Designing an antibody Fv against the ATP synthase epsilon chain

The site on the ATP synthase epsilon chain of a Rickettsiales bacterium posed a problem of mixed chemistry. Aromatic side chains, which favor burial, lay beside acidic, basic and hydroxyl groups, which are costly to strip of water unless given a partner. An antibody had to accommodate both across strands and loops. All complexes described here were modeled, and the binding outcomes were predictions drawn from them rather than measurements.

Target sequence: MITEIVSPSKIIFSENIDFIILPGEEGDLGIFDKHTPTITNLRIGLIYIYKDSSLFKLFLISKGVCEITEEKCTILTEEAEDTNDIKIEVMKKLLSENKKNKIVEQKIKALENKYYS

Starting Fv: VH: DVQLQESGPSLVKPSQTLSLTCSVTGDSISKSVNSWIRKFPGNRLEYMGFVKYDGKIYYNPSLKSRISITRDTSKNQYYLDLNSVTTEDTATYYCANSGGLYWGQGTLVTVSA VL: DIVLTQSPATLSVTPGNSVSLSCRASQSIHMFLHWYQQKSHESPRLLIKYAMAPASGIPSRFSGSGSGTDFTLSINSVETEDFGMYFCQQSFIDSRTFGGGTKLEIK

Folding the sequences together gives this model.
Amino acid sequence: MITEIVSPSKIIFSENIDFIILPGEEGDLGIFDKHTPTITNLRIGLIYIYKDSSLFKLFLISKGVCEITEEKCTILTEEAEDTNDIKIEVMKKLLSENKKNKIVEQKIKALENKYYS
Amino acid sequence: DVQLQESGPSLVKPSQTLSLTCSVTGDSISKSVNSWIRKFPGNRLEYMGFVKYDGKIYYNPSLKSRISITRDTSKNQYYLDLNSVTTEDTATYYCANSGGLYWGQGTLVTVSA
Amino acid sequence: DIVLTQSPATLSVTPGNSVSLSCRASQSIHMFLHWYQQKSHESPRLLIKYAMAPASGIPSRFSGSGSGTDFTLSINSVETEDFGMYFCQQSFIDSRTFGGGTKLEIK
Repeated sequence: MITEIVSPSKIIFSENIDFIILPGEEGDLGIFDKHTPTITNLRIGLIYIYKDSSLFKLFLISKGVCEITEEKCTILTEEAEDTNDIKIEVMKKLLSENKKNKIVEQKIKALENKYYS
Repeated sequence: DVQLQESGPSLVKPSQTLSLTCSVTGDSISKSVNSWIRKFPGNRLEYMGFVKYDGKIYYNPSLKSRISITRDTSKNQYYLDLNSVTTEDTATYYCANSGGLYWGQGTLVTVSA
Repeated sequence: DIVLTQSPATLSVTPGNSVSLSCRASQSIHMFLHWYQQKSHESPRLLIKYAMAPASGIPSRFSGSGSGTDFTLSINSVETEDFGMYFCQQSFIDSRTFGGGTKLEIK
């Protein structure tokens, strides 16, 4: 299944992968090949990308939309970051400087609630 | 087309180290998860461990004190060392990759005095 | 460790009939369950990935279903080449495990 993560400025990820878990607004969604075409809304959360039965990439996204076709999954989001590039301590410091920042708080919560491996 | 082949001794004495090599052709081992699995007499399969794309290695906890998995990406090979073997380690040993899509033919290793 | 319990241990079937093989996990593994076939003197063959996704080149008579703790491999209209061992395997945690297997044999 070809999977792309796209922001307004660039393609952040584009690879053929086995399985993906998306942060759907109504709950986590597992997607693999031959899925019925659909469009779904995504919450702030983690995208789990699997290859070879193993976690390959983990992205933190802002809210977005996923368009799923028979052979392609396209994720449209304003921001997507590889969690390997995220320093959670920096984000916690930003939150301590503005405790009302709901977006940063939700991002930290998503990172701390990493569930799948 | 990806091909895997196990090589090493077919007979090992108790207390010695069992050492196996998986030779891979058709793609780079750095692009896949590379695994060792064994099949005991009686058709029981055991996942022994694997090495991920980034070099991280995972071992079956029942083997963790005795097992070592390493790789050499320049030779496109990865390796199994199992220390202090007993007759209970007699099994057919397989290397596999790509989430179990490709397997070697398997090699029977007998542990006997 | 996550224990996978397969049932029945042996399943006898006449070619042309359909069968279902069961795999139960000791805890939820979501969709991280895979099915393998192994015939005598052959290496395992991946049939189904992530509970429901057929591996490349697998005949359409093989299908998988289930999530959480209960999983089923279905074979519609069993063919003579289908006899052999069937194993489930979980990848939810890095300590991967196999089920004990189901032997599919001719009735």

Residues were numbered sequentially along each chain, not by an antibody convention. Initially, the heavy chain met target K51, D52 and F56, while the light chain reached target D18, F19, F32, Y50, S53 and the tail, Y115 to S117. Each step was compared with the working design, the best obtained up to that point.

Step 1. Light-chain M31F and M52W replaced methionines that rested on target F19 and F32, respectively. Modeling suggested that the binder lost much of its affinity, and both mutations were discarded. No reliable complex emerged; rigid rings may not have fitted where flexible side chains had.

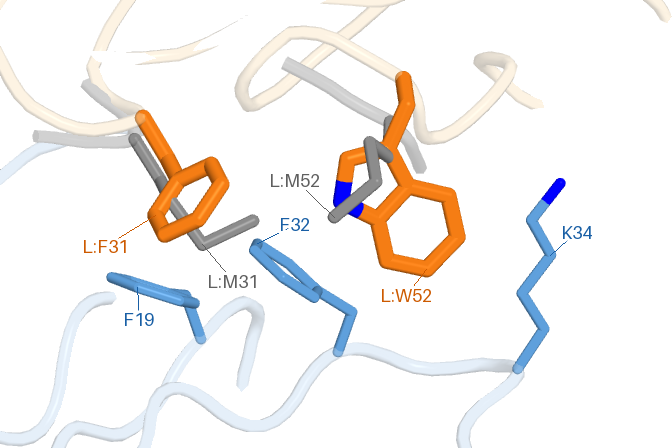
Light-chain M31F and M52W near target F19, F32 and K34, with old side chains gray, new ones orange and target residues blue. In every panel, a dashed line is a polar contact in that particular model; the text follows the consensus of the predictions, so the two can differ.

Step 2. Heavy-chain Y53F altered a tyrosine that lay against target K51 and F56 and hydrogen-bonded to the K51 backbone, while light-chain I93N replaced a residue grazing target S117. Put simply, the binder was predicted to stick more tightly, and this became the working design. The phenylalanine kept the packing and added target D52. The asparagine hydrogen-bonded to the backbone and side chain of S117, although light-chain F92 lost its bond there. An amide plausibly suited this polar end of the target, but either mutation could have supplied the gain.

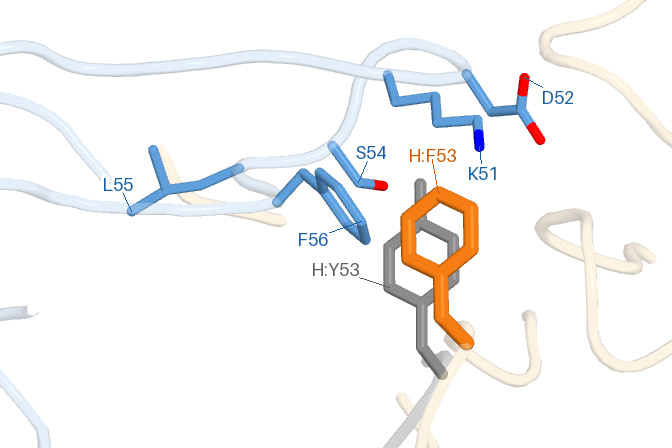
Heavy-chain Y53F among target K51, D52, S54 and F56.

Step 3. Heavy-chain F53Y restored the hydroxyl to the ring lying on target K51, D52 and F56, and heavy-chain G99N enlarged a glycine just touching target D52 and S53. The pair appeared to hurt predicted binding severely and was rejected. The asparagine bonded to D52, but the tyrosine shifted toward the target L55 backbone, and light-chain Y50 lost its bond to S53. The added side chain may have displaced the target loop.

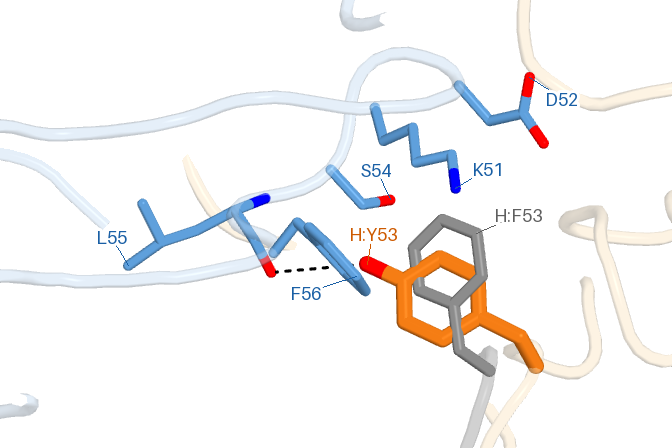
Heavy-chain F53Y beside target K51, D52, L55 and F56.

Step 4. Light-chain H30G removed a histidine that hydrogen-bonded to target Y115 and touched Y116, and light-chain N93T replaced the amide holding target S117. The modeled binder retained its affinity, so the working design stood. Glycine made no stable contact and threonine only brushed S117, but the light-chain F92 backbone regained its bond to that serine, perhaps compensating.

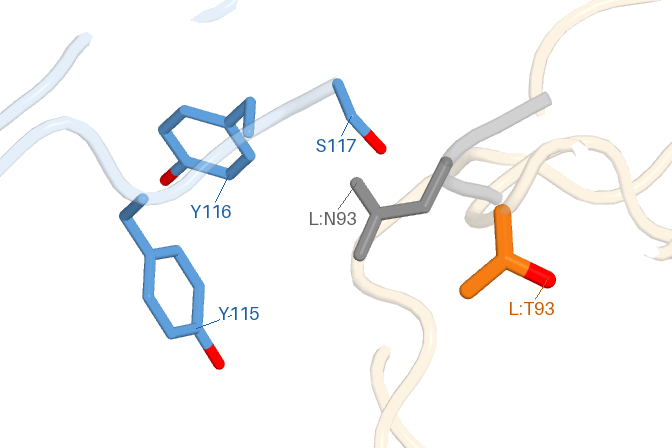
Light-chain N93T beside target Y115, Y116 and S117.

Step 5. Heavy-chain S98R lengthened a residue at the edge of target D52, and light-chain Y50H changed a ring that covered target D18 and F19 and bonded to the S53 backbone. The binder was expected to stick much as before, and neither was kept. Arginine lay against D52 without forming a salt bridge, and histidine kept only F19. A salt bridge from light-chain K49 to D18 may have offset the losses.

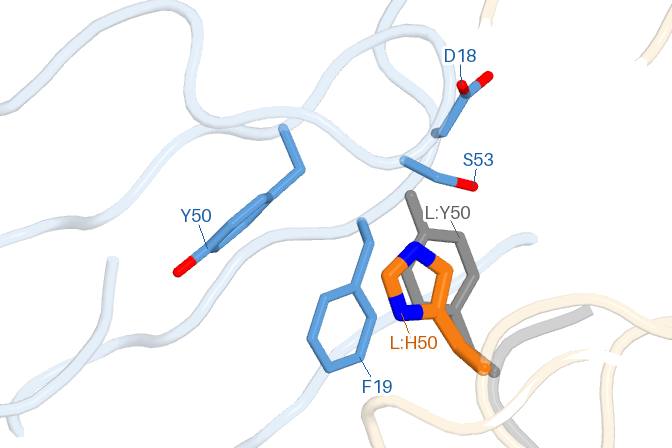
Light-chain Y50H near target D18, F19 and S53.

Step 6. Heavy-chain V33T modified a residue that touched target D52 and bonded to it through its own backbone, while heavy-chain S98R again replaced the serine nearby. The pair seemed not to matter for predicted binding and was set aside. Threonine added a hydrogen bond to D52, and arginine again rested there. The new bond may merely have replaced one to water.

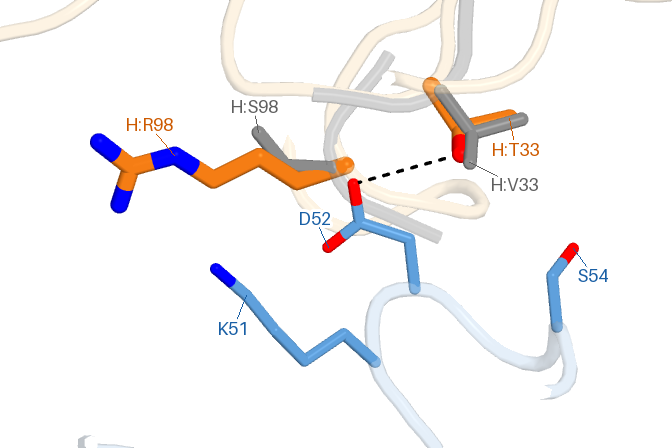
Heavy-chain V33T and S98R around target K51, D52 and S54.

Step 7. Light-chain Y50F removed the hydroxyl from the tyrosine contacting target D18, F19 and S53, and light-chain N93S shortened the partner of target S117. Modeling indicated that affinity was retained, and the working design was unchanged. Phenylalanine packed against target F19, Y50 and S53, while serine made no lasting contact. The ring therefore seemed more important than its hydroxyl.

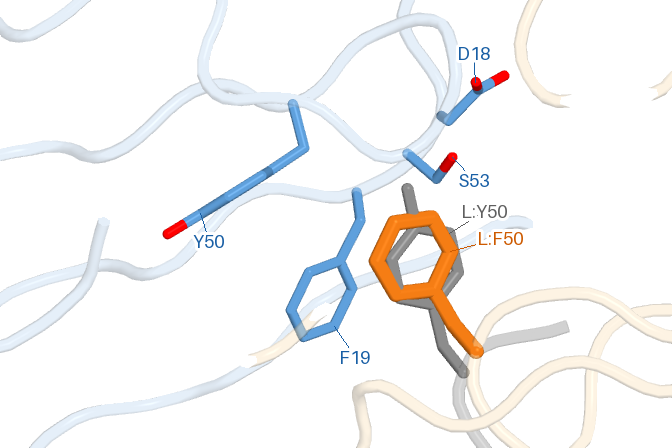
Light-chain Y50F among target D18, F19, Y50 and S53.

Step 8. Heavy-chain F53R and light-chain Y50K put positive charges in place of the rings on target F56 and F19, respectively. In plain terms, the binder was predicted to stick far less tightly, and the pair was dropped. It could not be placed with confidence. Despite the nearby aspartates, losing aromatic packing and partly burying charges was probably too costly.

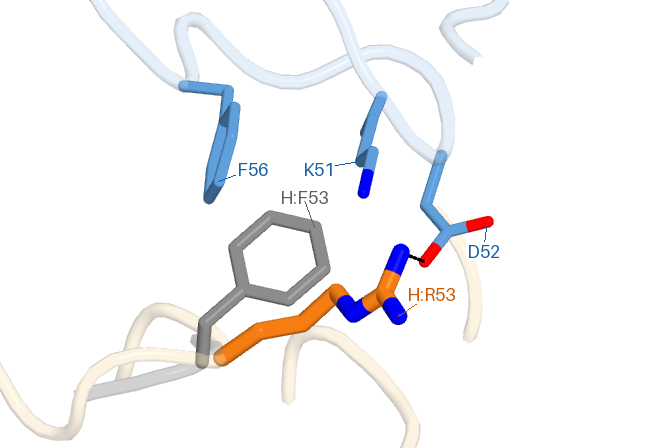
Heavy-chain F53R near target K51, D52 and F56.

Step 9. Heavy-chain F53Y, at the ring on target K51, D52 and F56, was paired with heavy-chain G99R, at the glycine bordering target D52 and S53. Predicted binding suffered greatly, and neither was retained. No dependable pose was found. Since tyrosine had been accommodated in the starting design, crowding by arginine was the likelier cause.

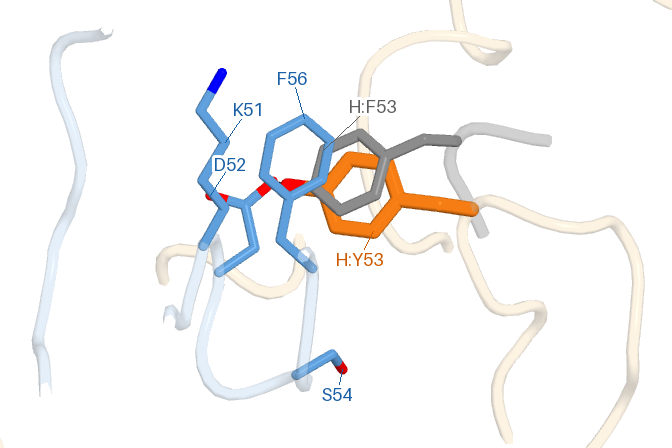
Heavy-chain F53Y near target K51, D52, S54 and F56.

Step 10. Heavy-chain S32D changed a serine marginally touching target D52, and light-chain N93Q extended the amide bonded to target S117. Modeling suggested a loss of affinity, so both were rejected. Glutamine held no steady contact, while the new carboxylate sat close to D52, which lost its bond to the heavy-chain V33 backbone. Repulsion was the more probable explanation, as S117 contacts had been lost without penalty in step 7.

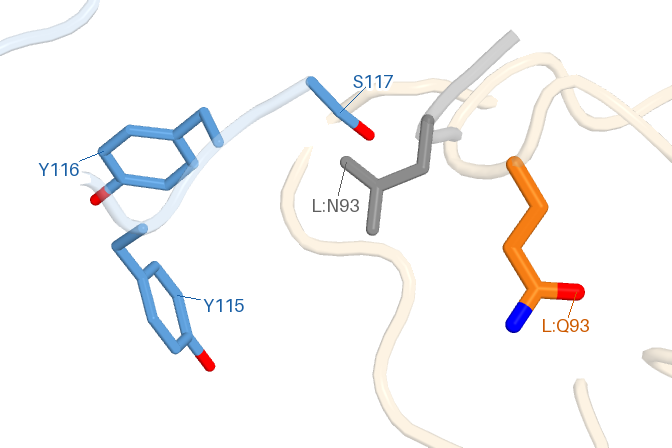
Light-chain N93Q beside target Y115, Y116 and S117.

Step 11. Heavy-chain G99N enlarged the glycine next to target D52 and S53, and light-chain Y50M replaced the ring over target D18 and F19. The binder was expected to stick less tightly, and the variant was abandoned. Asparagine pressed on D52 and S53, methionine reached target F19 and F32, and light-chain F32 lost touch with F19. Either crowding of the loop or loss of the ring could have been responsible.

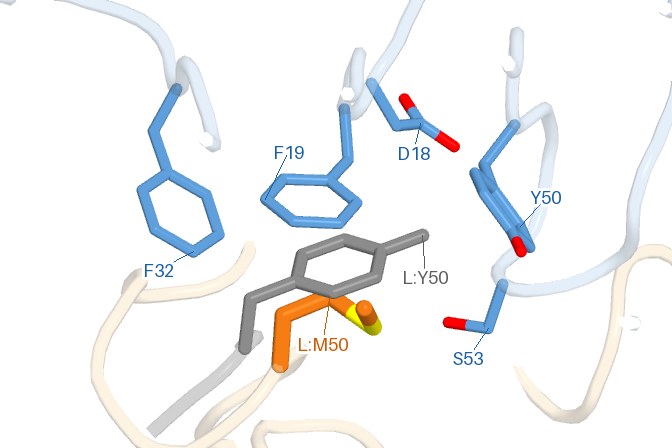
Light-chain Y50M among target D18, F19, F32 and S53.

Step 12. Heavy-chain G99Y introduced a ring at the glycine beside target D52 and S53, and light-chain Y50R replaced the tyrosine on target D18 and F19. The combination appeared very harmful to predicted binding and was discarded. No credible complex was obtained, consistent with steps 8 and 9, where similar substitutions had been present.

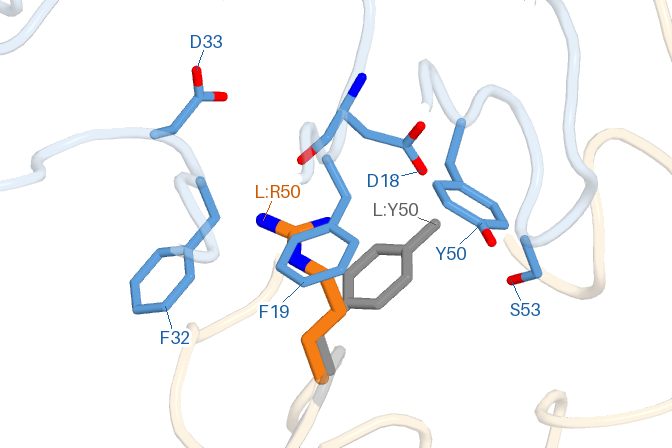
Light-chain Y50R, laid onto the earlier design's pose, near target D18, F19, Y50 and S53.

Step 13. Heavy-chain F53W enlarged the ring on target K51, D52 and F56, and heavy-chain S98N altered the serine skirting D52. The binder kept its modeled affinity, and the working design remained. Tryptophan spread across target K51, S54, L55 and F56, while asparagine stayed peripheral. This patch apparently had room for a larger ring but did not reward it.

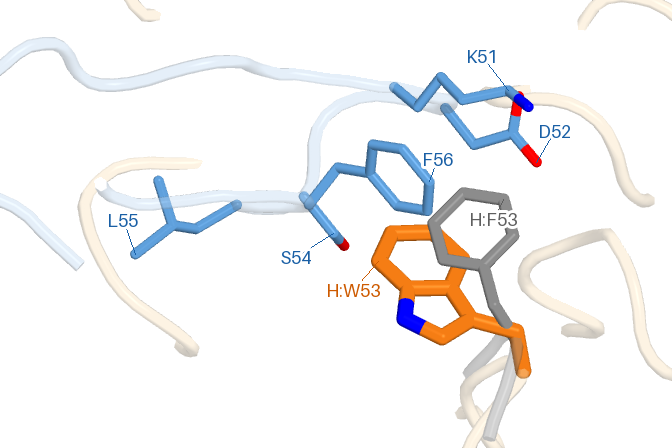
Heavy-chain F53W against target K51, S54, L55 and F56.

Step 14. Heavy-chain G99A added a methyl group near target D52 and S53, and light-chain F32L reduced a side chain touching target F19, I21, Y50 and Y116. Put simply, the predicted grip weakened, and the pair was not adopted. Leucine kept only F19 and Y50. Alanine packed against D52 and S53 while heavy-chain V33 lost its hold on D52, suggesting that even a methyl disturbed this loop.

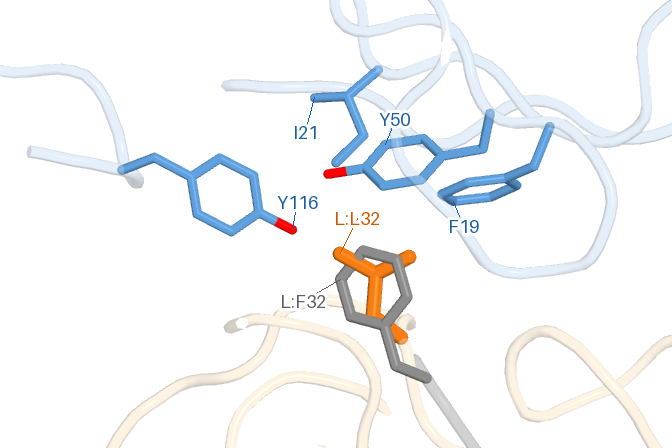
Light-chain F32L among target F19, I21, Y50 and Y116.

Step 15. Heavy-chain K31Q neutralized a lysine on the fringe of target K51 and D52, and heavy-chain F53H replaced the ring lying on those residues and F56. They seemed to make little difference to predicted binding and were left out. Glutamine barely reached D52, whereas histidine preserved the packing and hydrogen-bonded to D52. A flat ring, even a polar one, appeared sufficient.

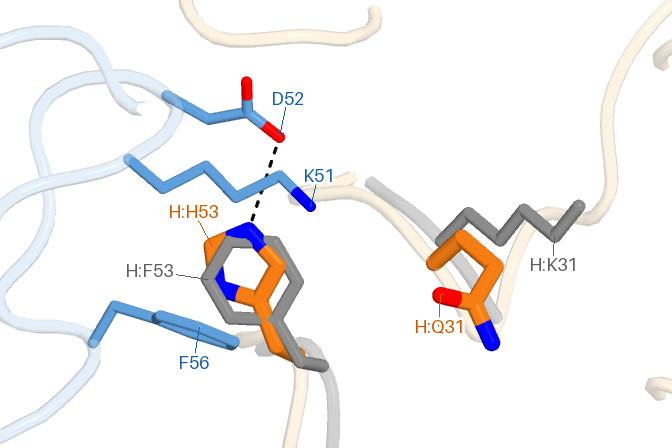
Heavy-chain F53H and K31Q near target K51, D52 and F56.

Step 16. Light-chain H30G removed the histidine on target Y115 and Y116, and light-chain F32L trimmed the ring on target F19, I21, Y50 and Y116. Modeling suggested that the binder gained affinity, and this became the working design. Glycine only skimmed Y116, leucine kept all but I21, and the light-chain S28 backbone bonded to Y115, although light-chain N93 lost its bond to the S117 backbone. Neither mutation had brought a gain with its earlier partner; together they may have let the target tail settle closer.

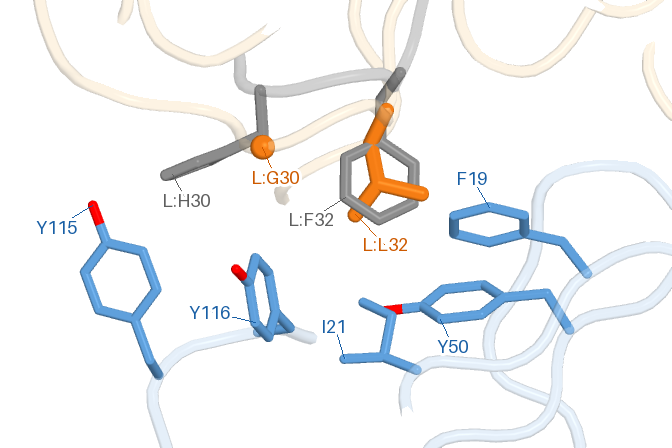
Light-chain F32L and H30G near target F19, Y50, Y115 and Y116.

Step 17. Heavy-chain S98G removed a side chain grazing target D52, and light-chain S91F replaced a serine that touched target S53 and bonded to its backbone. The binder was predicted to stick more tightly, and both were carried forward. Glycine remained marginal, and phenylalanine packed on S53, which gained hydrogen bonds from the heavy-chain G99 backbone and light-chain H34. Light-chain N93 also recovered its bond to the S117 backbone. Closer enclosure of S53 may explain the gain, although the two contributions were not separable.

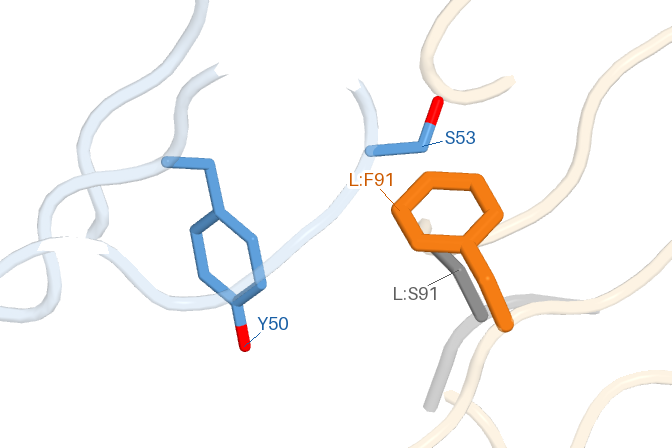
Light-chain S91F beside target Y50 and S53.

Step 18. Heavy-chain F53Y returned tyrosine to the patch of target K51, D52 and F56, and light-chain F92L replaced a ring on target Y115 and Y116. The pair appeared to hurt predicted binding and was rejected. Tyrosine bonded to the K51 backbone and leucine still touched both target tyrosines, but heavy-chain V33 lost its backbone bond to D52. Several hydrogen bonds formed elsewhere, so the contacts did not clearly explain the decline.

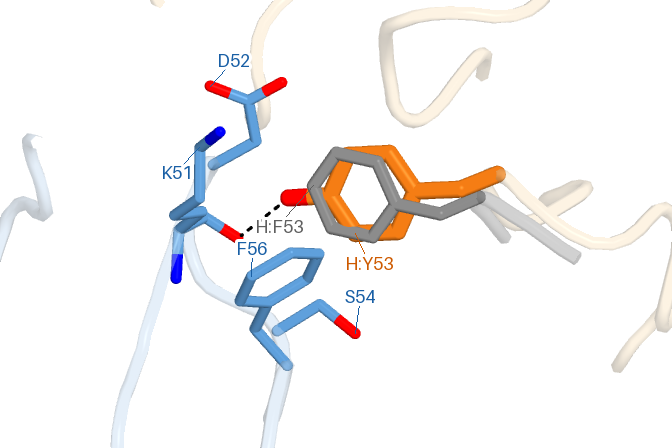
Heavy-chain F53Y among target K51, D52, S54 and F56.

The best design was that of step 17, carrying heavy-chain Y53F and S98G with light-chain H30G, F32L, S91F and I93N. Its interface was modeled with confidence, and its predicted binding was far better than that of the starting Fv.

Final Fv: VH: DVQLQESGPSLVKPSQTLSLTCSVTGDSISKSVNSWIRKFPGNRLEYMGFVKFDGKIYYNPSLKSRISITRDTSKNQYYLDLNSVTTEDTATYYCANGGGLYWGQGTLVTVSA VL: DIVLTQSPATLSVTPGNSVSLSCRASQSIGMLLHWYQQKSHESPRLLIKYAMAPASGIPSRFSGSGSGTDFTLSINSVETEDFGMYFCQQFFNDSRTFGGGTKLEIK

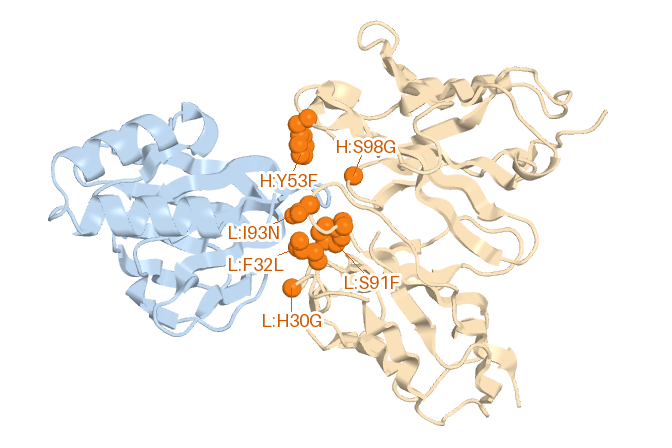
The whole final complex, with the target pale blue, the binder pale orange and side chains differing from the start shown as orange spheres.

The predictions favored close enclosure of target D52 and S53, with backbone hydrogen bonds from heavy-chain V33 and G99, further bonds from light-chain H34 and R96, and packing from light-chain F91. They favored a ring at heavy-chain 53 against target K51 and F56, with phenylalanine in the best design and tryptophan or histidine tolerated, and another ring at light-chain 50 over target F19. Light-chain M31 and L32 completed the cover of F19, while light-chain M52 and A53 met target F32. At the target tail, the favored arrangement combined light-chain G30 and L32 with F92 on the tyrosines and N93 at S117, although threonine or serine at 93 was tolerated.

Because mutations were always paired, the cautions were inferences. The predictions disfavored every side chain tried at heavy-chain 99, an acid beside target D52, long cations in place of the two rings, the return of tyrosine at heavy-chain 53, and simultaneous bulky aromatics at light-chain 31 and 52. Overall, they favored a snug fit over simply adding charges or hydrogen bonds.